Nanobody against an ArsR/SmtB family transcription factor: what changes at the interface did

Target, an ArsR/SmtB family metalloregulator from Actinomycetota (possibly one domain of it): MRAISHRARRRILLLADRDAIAAGELSEALGLANATTSEHLKVLRKCGLVTLQRDGTWRRYRTDRARLRTLERWLGGVVGSLGDHPAQEQR
Starting nanobody (VHH, 120 residues): QVQLQESGGGLVQAGGSLRLSCAASGRTDNISVMAWFRQTPGKEREFVAAIIFVLGLILYADSVKGRLTISRGNAKNTVSLQMNVLKPDDTAVYYCAAGSMTERTIEPYWGQGTQVTVSS

In silico complex, binder last:
């Protein structure tokens, strides 16, 4: 059960990275109850990986790519790829 | 206000094993990731392994893949690093790190390190 929940959070990040997406659309795409999707979004939003955007009267969620990239760089930016190719900060 | 305590370092013969442990205490409710880094004198601190709790994602540096294994401990916000088939090149100070992620910031915390020495 925990493994399914973590897979769902990774899927949300992928879906919300392409375009801002409503919670109901995420529930439909993932095959999850609305309450379950809402809990995943709460967790992701609390840690800053997803932000809430208002689009008129709609609430849409978007993956914070800059924050995700910062996390990836902190954890793995020292590994293997440094120094021999353009890095994000060198562009 | 997060404190990290590493344990399990020491002296071991090449080919041997060690298990490092790290426990987080203090304000741990926003810890989203825990990781191991290592550093030898005169070199930059190098990433070893990480667990991103909220995503169930585990990452390894290529140099340690297959020999070192990060896992969650029994207690919340505890991680271990099982180190097998150790080589002299694995000699370093091993640091536990934790990332406290909030909507506005990522707050990194570091342990004081534990020495691992692998003799030939």
């Amino acid at each position: 059960m925990r493994a399914i929940s973590h897979r769902a959070r990774r899927r949300i990040l992928l879906l919300a990275d392409r375009d801002a997406i409503a919670a109901g659309e995420l529930s439909e795409a993932l095959g999850l109850a609305n309450a379950t999707t809402s809990e995943h979004l709460k967790v992701l939003r609390k840690c800053g990986l997803v932000t809430l955007q208002r689009d008129g009267t709609w609430r849409r969620y978007r993956t914070d790519r800059a924050r995700l990239r910062t996390l990836e760089r902190w954890l793995g930016g020292v590994v293997g790829s440094l120094g021999d190719h353009p890095a994000q900060e060198q562009r | 206000q997060v404190q990290l305590q590493e344990s399990g370092g020491g002296l071991v013969q090449a080919g041997g094993s060690l298990r490092l442990s790290c426990a987080a205490s203090g304000r741990t409710d926003n810890i989203s990731v825990m990781a191991w880094f290592r550093q030898t004198p005169g070199k930059e601190r190098e990433f070893v392994a990480a667990i991103i709790f909220v995503l169930g994602l585990i990452l390894y540096a290529d140099s340690v893949k297959g020999r070192l294994t990060i896992s969650r401990g029994n207690a919340k916000n505890t991680v271990s690093l099982q180190m097998n088939v150790l080589k002299p090149d694995d000699t370093a100070v091993y640091y536990c790190a934790a990332g406290s992620m909030t909507e506005r910031t990522i707050e990194p915390y570091w342990g004081q390190g534990t020495q691992v020495t692998v003799s030939s």

Residues are numbered sequentially along each chain. Proteins of this family are typically repressors that respond to metal ions. The site on the target combines an oily surface, made largely by L71, W74, L75 and V78, with a strongly basic one that includes H6, R9, R10, R45, K46 and R67. L13, V43, C47 and L49 add further nonpolar surface. Both the structures and the effects described here were computed, with each predicted complex judged at its binding interface; nothing was measured.

In the starting nanobody, V33, A97 and P108 lay against target W74, while F47 and A50 lay against L75. In CDR2, the backbones of V54 and L55 hydrogen-bonded to R9 and R10, and their side chains met V43 (from V54) and R10, L13 and L49 (from L55). In CDR3, M101 sat on C47, L49 and L71, I106 sat on R67 and T70, and the backbones of T102 and T105 bonded to R67. Each round changed the best design up to that point, called the template.

Round 1 combined G to Y at position 56 in CDR2 with G to S at position 99 in CDR3. G56 had been in slight contact with target H6 and R10, and G99 in slight contact with W74. Predicted affinity was essentially unchanged, and the template stayed as it was. Y56 covered H6 and made a backbone hydrogen bond to R10, while S99 rested on W74. T105 lost its backbone bond to R67, which may have offset these gains.

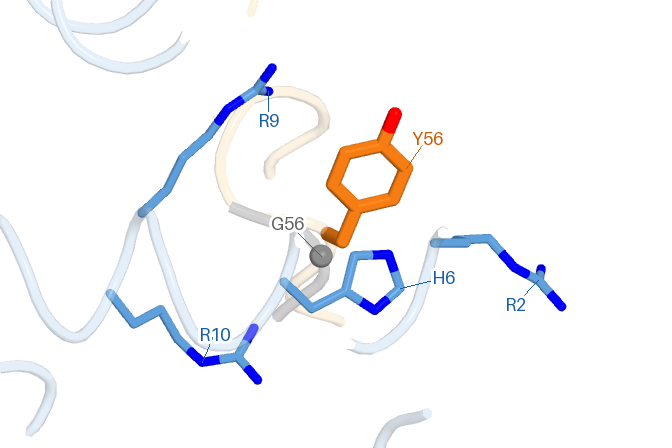
The G to Y mutation at position 56, with target residues R2, H6, R9 and R10; the old side chain is gray, the new one orange and the target blue. Throughout, dashed lines are the polar contacts of just the one model drawn; the discussion ignores those that don't recur across predictions.

Round 2 paired V to G at position 54 with S to R at position 100. V54 had nestled against target V43 and bonded through its backbone to R9; S100, in CDR3, had no lasting contact with the target. Computed binding went down sharply, so the template was kept. The model gave no trustworthy placement for the variant, so there are no new contacts to read. Glycine has no side chain to cover V43, which may have contributed, but R100 also put a new positive charge near a basic target.

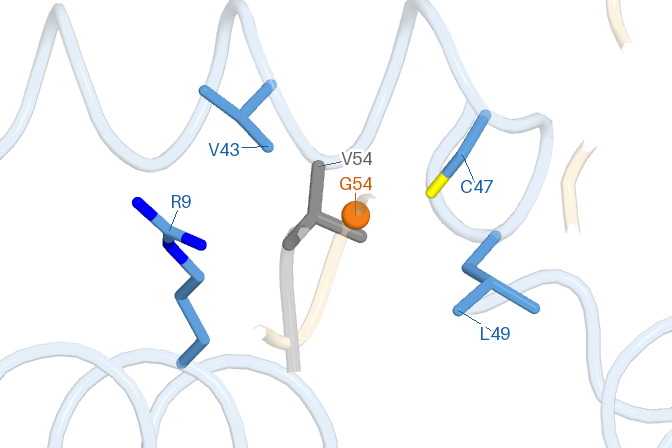
The V to G mutation at position 54, with target residues R9, V43, C47 and L49.

Round 3 changed two neighbors in CDR3: M to I at position 101 and T to N at position 102. M101 had filled the space over target C47, L49 and L71, and T102 had bonded to R67 through its backbone. Predicted affinity fell, and the template was not replaced. I101 kept C47 and L49 but exchanged L71 for R67, to which its backbone now bonded. N102 lay on C47 and no longer bonded to R67. Isoleucine is shorter than methionine, which may be why L71 was left uncovered.

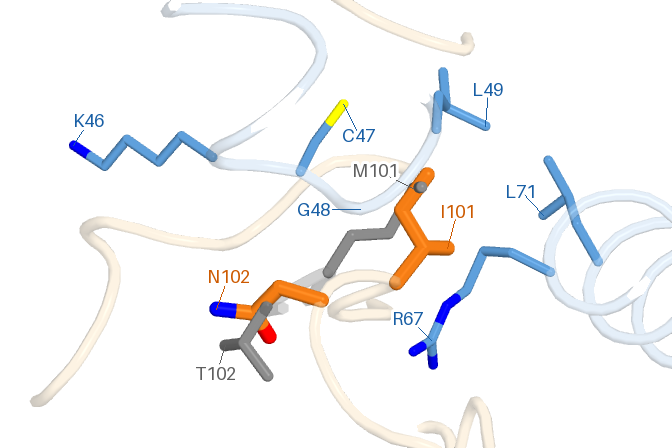
The M to I mutation at position 101 and T to N at position 102, with target residues K46, C47, G48, L49, R67 and L71.

Round 4 brought L to I at position 55 and E to Y at position 103. L55, in CDR2, had covered target R10, L13 and L49 and bonded to R10 through its backbone. E103, in CDR3, had only grazed R45, K46, G48 and R67. The predicted affinity was lower, and the template carried on unchanged. I55 kept its bond to R10 and its contact with L13 but lost L49, Y103 made a backbone bond to R67, and the whole binding pose moved. Removing a negative charge from beside three basic residues may have hurt, though the two mutations cannot be separated.

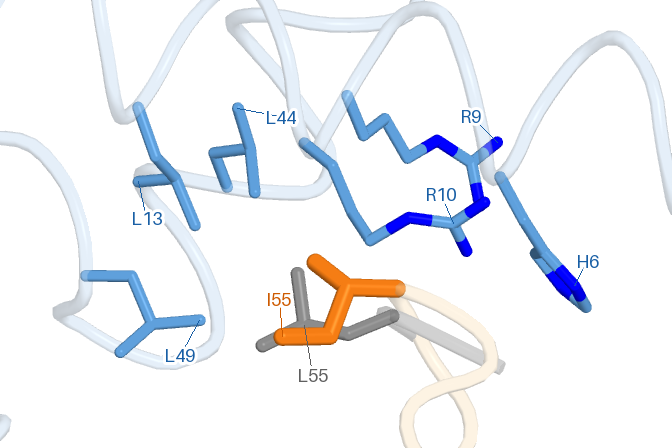
The L to I mutation at position 55, with target residues H6, R9, R10, L13, L44 and L49.

Round 5 joined N to D at position 30 with T to N at position 102. N30, in CDR1, had been only lightly in contact with target K46, and T102 again supplied its backbone bond to R67. Computed binding went down, leaving the template in place. D30 found no stable partner, and N102 kept just slight contact with K46, C47 and R67. The pose shifted, and the backbone bonds from 102 and 105 to R67 both disappeared. Weaker anchoring at R67 is a plausible reason.

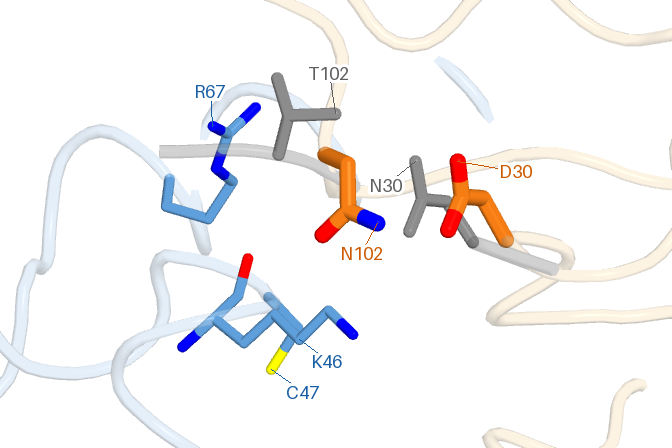
The T to N mutation at position 102 and N to D at position 30, with target residues K46, C47 and R67.

Round 6 introduced T to W at position 102 and I to S at position 106. T102 had its backbone bond to target R67, and I106 lay across R67 and T70. Predicted affinity fell, and the template was retained. W102 kept the bond and spread over K46 and C47, but S106 had no stable contact at all. Serine is small and polar, so it probably could not replace the nonpolar surface of isoleucine, and the larger contact at 102 did not make up the difference.

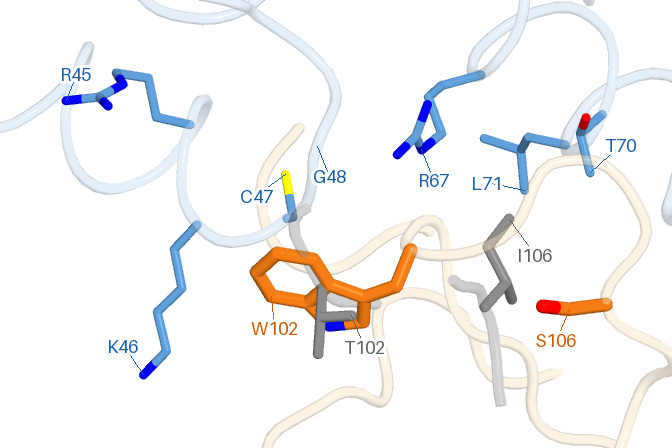
The T to W mutation at position 102 and I to S at position 106, with target residues R45, K46, C47, G48, R67, T70 and L71.

Round 7 put V to G at position 54 together with T to S at position 105. V54 still covered target V43 and bonded to R9 through its backbone, while T105 bonded to R67 through its own. The predicted affinity was much lower, and the template remained. As in the other round with G54, the model was unsure where the variant sat, so its contacts cannot explain the result. The lost side chain at 54 is the feature the two rounds share, which makes it the likelier cause.

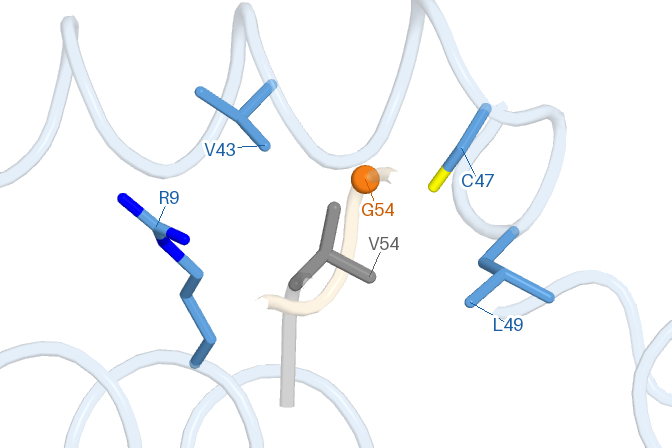
The V to G mutation at position 54, with target residues R9, V43, C47 and L49.

Round 8 made G to L at position 99 and T to N at position 102. G99 had offered target W74 only a slight contact, and T102 had its backbone bond to R67. Computed binding went up by a large margin, and this double mutant became the template. L99 now lay against W74, and N102 kept the backbone bond that had been missing in the earlier rounds with asparagine there. F37 also reached W74, L57 reached R10, and the backbones of E103 and K46 bonded to each other. V33 lost its contact with W74, and T105 its bond to R67. The larger nonpolar side chain at 99 probably helped, but the two mutations were not tested apart.

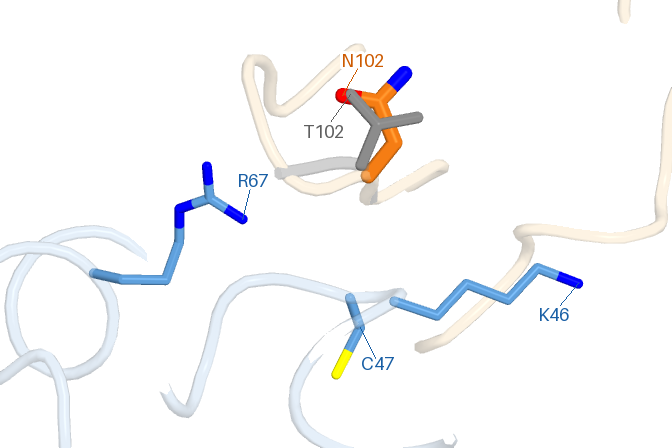
The T to N mutation at position 102, with target residues K46, C47 and R67.

Round 9, on the new template, tried M to I at position 101 and N to T at position 102. M101 now covered target C47, L49 and R67, and N102 held its backbone bond to R67. Predicted affinity fell, and the template did not change. T102 kept the bond, but I101 touched only C47. The loss of contact at 101 fits the shorter side chain. Isoleucine there had now accompanied a drop twice, with opposite changes at 102.

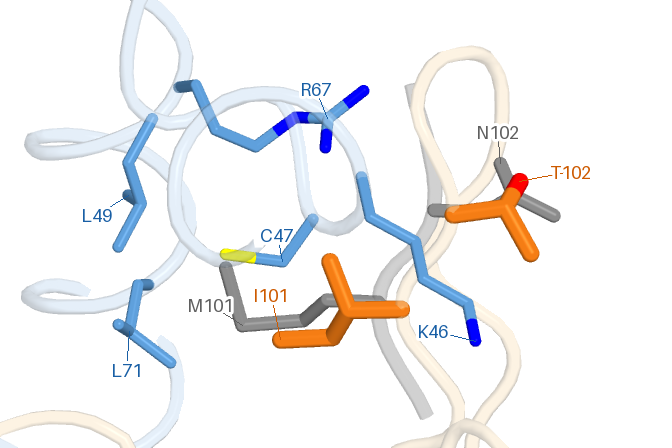
The M to I mutation at position 101 and N to T at position 102, with target residues K46, C47, L49, R67 and L71.

Round 10 tested S to N at position 32 and L to Y at position 55. S32, in CDR1, was only just in reach of target C47, whereas L55 covered R9, R10, L13 and L49 and bonded to R10 through its backbone. The predicted affinity was lower, so the template was kept. N32 behaved much like serine. Y55 kept most of the contacts of leucine but lost R9, and nearby V54 and L57 came away from V43 and R10. The bulk of tyrosine may have disturbed its neighbors.

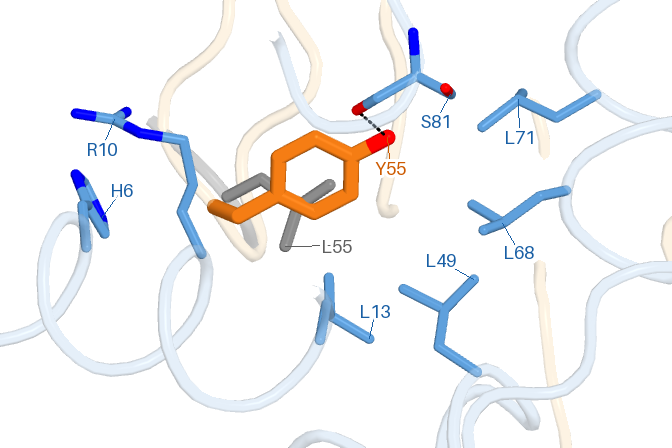
The L to Y mutation at position 55, with target residues H6, R10, L13, L49, L68, L71 and S81.

Round 11 joined V to F at position 33 with T to S at position 105. V33, in CDR1, had only light contact with target L71 and W74, and T105 had a similarly light one with R67. Computed binding went up, and the pair was carried forward as the template. F33 lay across L71, W74 and L75, while S105 stayed much as threonine had been. A50 regained L75, I52 reached V78 and L57 reached S81, although A35 and A97 left W74 and L55 left L49. The larger aromatic side chain probably suits this oily surface.

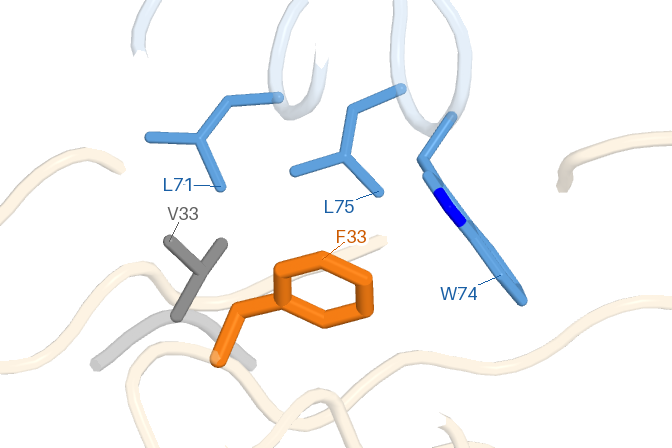
The V to F mutation at position 33, with target residues L71, W74 and L75.

Round 12 combined G to K at position 56 with S to W at position 105. G56 had slight contact with target H6, R10 and Q88, and S105 with R67. Predicted affinity fell steeply, and the template stood. K56 lay on H6, and W105 gained nothing over serine. V54 picked up C47, but A50 lost L75, and I52 lost both L75 and V78. That loss of nonpolar contact is the likeliest reason visible, whichever mutation caused it.

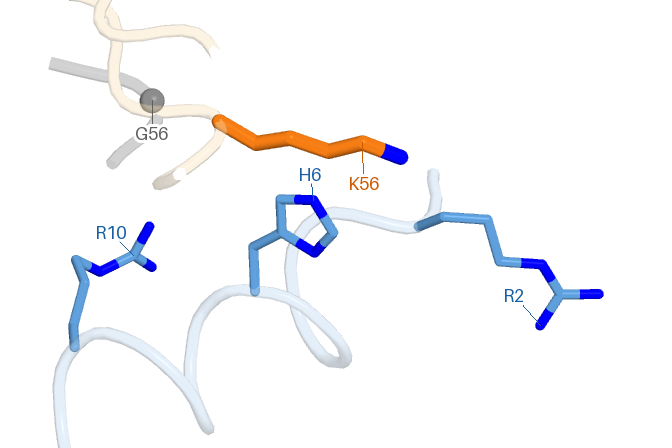
The G to K mutation at position 56, with target residues R2, H6 and R10.

Round 13 changed L to F at position 55 and L to I at position 59. L55 covered target R9, R10 and L13 with its backbone bonded to R10, and L59, also in CDR2, covered L75 and V78. The predicted affinity was far lower, and the template was unchanged. F55 kept the bond and gained L49 and L82 but lost R9; I59 kept V78 and lost L75. These modest changes do not explain so large a drop.

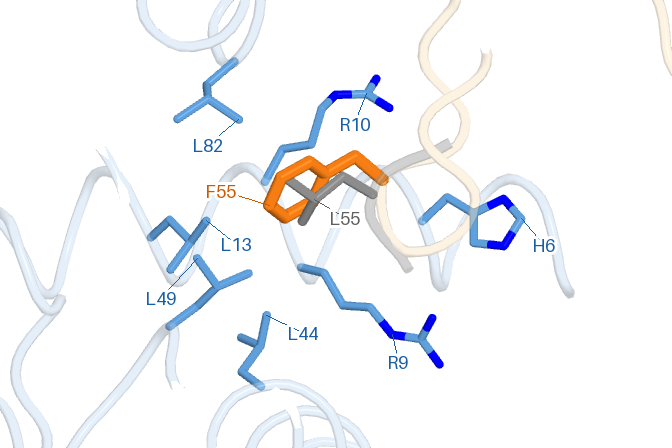
The L to F mutation at position 55, with target residues H6, R9, R10, L13, L44, L49 and L82.

Round 14 set L to W at position 57 beside L to P at position 99. L57 had touched target R10 and S81, and L99 had lain on W74. Computed binding went down heavily, and the template was kept. W57 met R10 and V79 instead of S81, and P99 still met W74, but the pose shifted, I52 lost V78 and I106 lost R67. Tryptophan is much larger than leucine and may have forced the move, though proline could also have reshaped the loop.

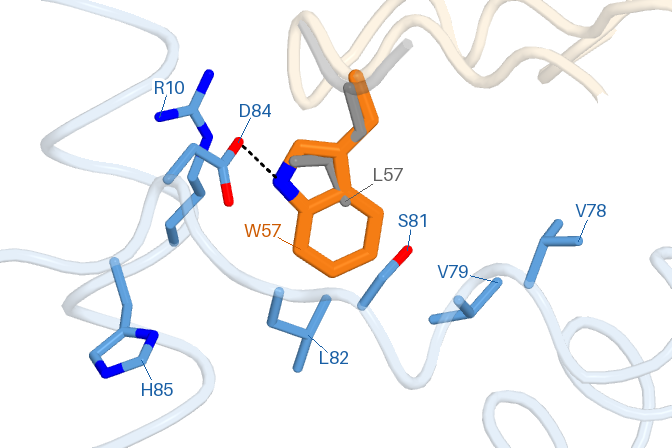
The L to W mutation at position 57, with target residues R10, V78, V79, S81, L82, D84 and H85.

Round 15 brought L to E at position 55 and L to I at position 57. L55 covered target R9, R10 and L13 and bonded to R10 through its backbone; L57 covered R10 and S81. Predicted affinity fell far, so the template remained. The model could not place this variant reliably. Glutamate might seem suited to two arginines, but it also brings a charge next to L13, which may be costly.

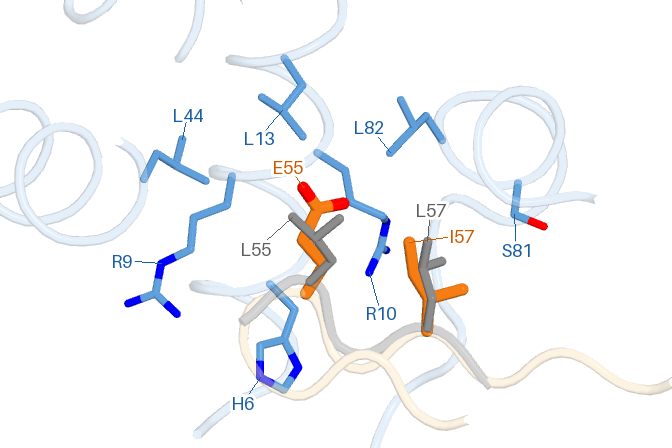
The L to E mutation at position 55 and L to I at position 57, laid onto the earlier design's pose, with target residues H6, R9, R10, L13, L44, S81 and L82.

Round 16 made I to M at position 52 and R to W at position 104. I52, in CDR2, had covered target L75 and V78, and R104 had slight contact with R67. The predicted affinity was much lower, and the template held. M52 was left with a slight touch on L71, and W104 did no more than arginine had. The pose moved: V54 gained C47 and L55 gained L49, but F33 lost L71, A50 lost L75 and L57 lost S81. The lost nonpolar contact around L75 and V78 probably mattered most.

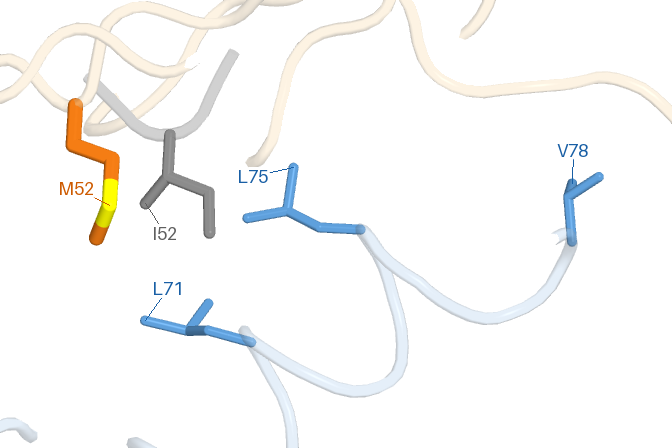
The I to M mutation at position 52, with target residues L71, L75 and V78.

Round 17 paired I to V at position 52 with G to E at position 56. I52 covered target L75 and V78, and G56 had slight contact with H6, R10 and Q88. Computed binding went down by a wide margin, and the template was not replaced. E56 hydrogen-bonded to H6 through its side chain and to R10 through its backbone, yet V52 only skimmed L71 and L75. F53 lost its backbone bond to H6, and L55 its contact with R10. Valine is smaller than isoleucine, which may explain the gap at V78.

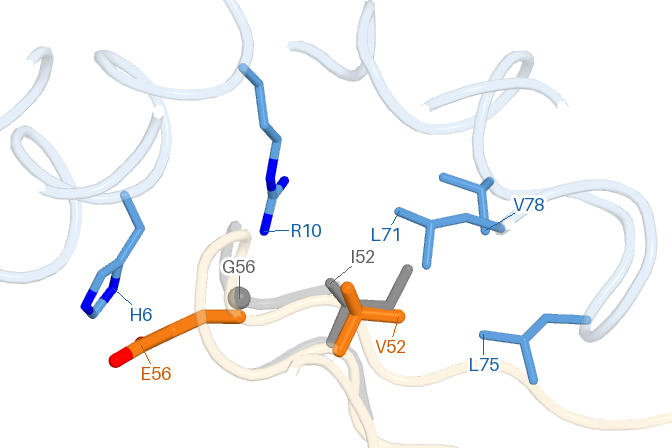
The G to E mutation at position 56 and I to V at position 52, with target residues H6, R10, L71, L75 and V78.

The best design was therefore the template from round 11, which differs from the start by V33F, G99L, T102N and T105S. Its predicted affinity is far higher than that of the starting nanobody, and its modelled interface is confident.

Final design: QVQLQESGGGLVQAGGSLRLSCAASGRTDNISFMAWFRQTPGKEREFVAAIIFVLGLILYADSVKGRLTISRGNAKNTVSLQMNVLKPDDTAVYYCAALSMNERSIEPYWGQGTQVTVSS

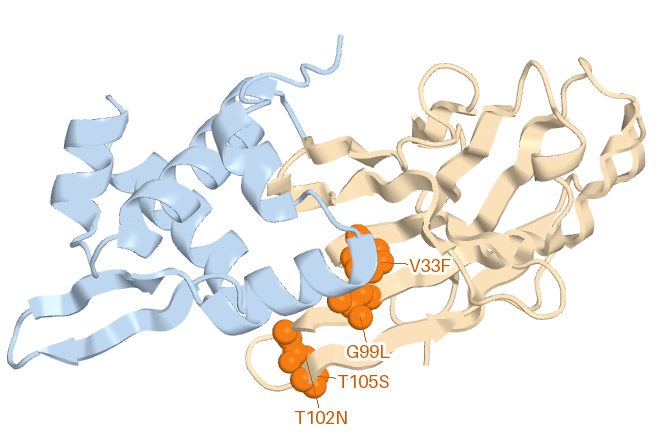
The whole final complex, with the target in pale blue, the binder in pale orange and the side chains that differ from the start as orange spheres.

The predictions favor a binder that covers the target's oily surface closely while holding its basic residues from the backbone. Around W74, L75 and V78, nonpolar side chains do the work: F33, F37, F47, A50, I52, L59, L99, P108 and W110. An aromatic at 33 and a leucine at 99 both came with gains, though each had a partner mutation. Contact with W74 is not enough alone, since serine and proline at 99 also made it without any gain. Position 52 seems to want isoleucine, as both valine and methionine lost most of its contact.

In CDR2, V54 and L55 anchor R9 and R10 through their backbones while their side chains cover V43 and L13. Glycine at 54 came with a large predicted loss twice. Isoleucine, tyrosine, phenylalanine and glutamate at 55 all accompanied losses, so leucine is the safe choice, although none was tried alone. L57 is also best kept. At 56, tyrosine was neutral, while lysine and glutamate came with large losses that their partners may have caused.

In CDR3, M101 suits the surface of C47, L49 and L71 better than isoleucine appears to. The backbone bond from 102 to R67 looks worth keeping, and asparagine did well only when it was kept. The bond from 105 seems less important, because it was lost in the round with the largest gain. E103 places a negative charge by R45, where the final model shows a salt bridge, and I106 should stay nonpolar to cover R67 and T70. What to avoid, on these predictions, is giving up nonpolar contact around L75 and V78 for a new polar contact at the edge.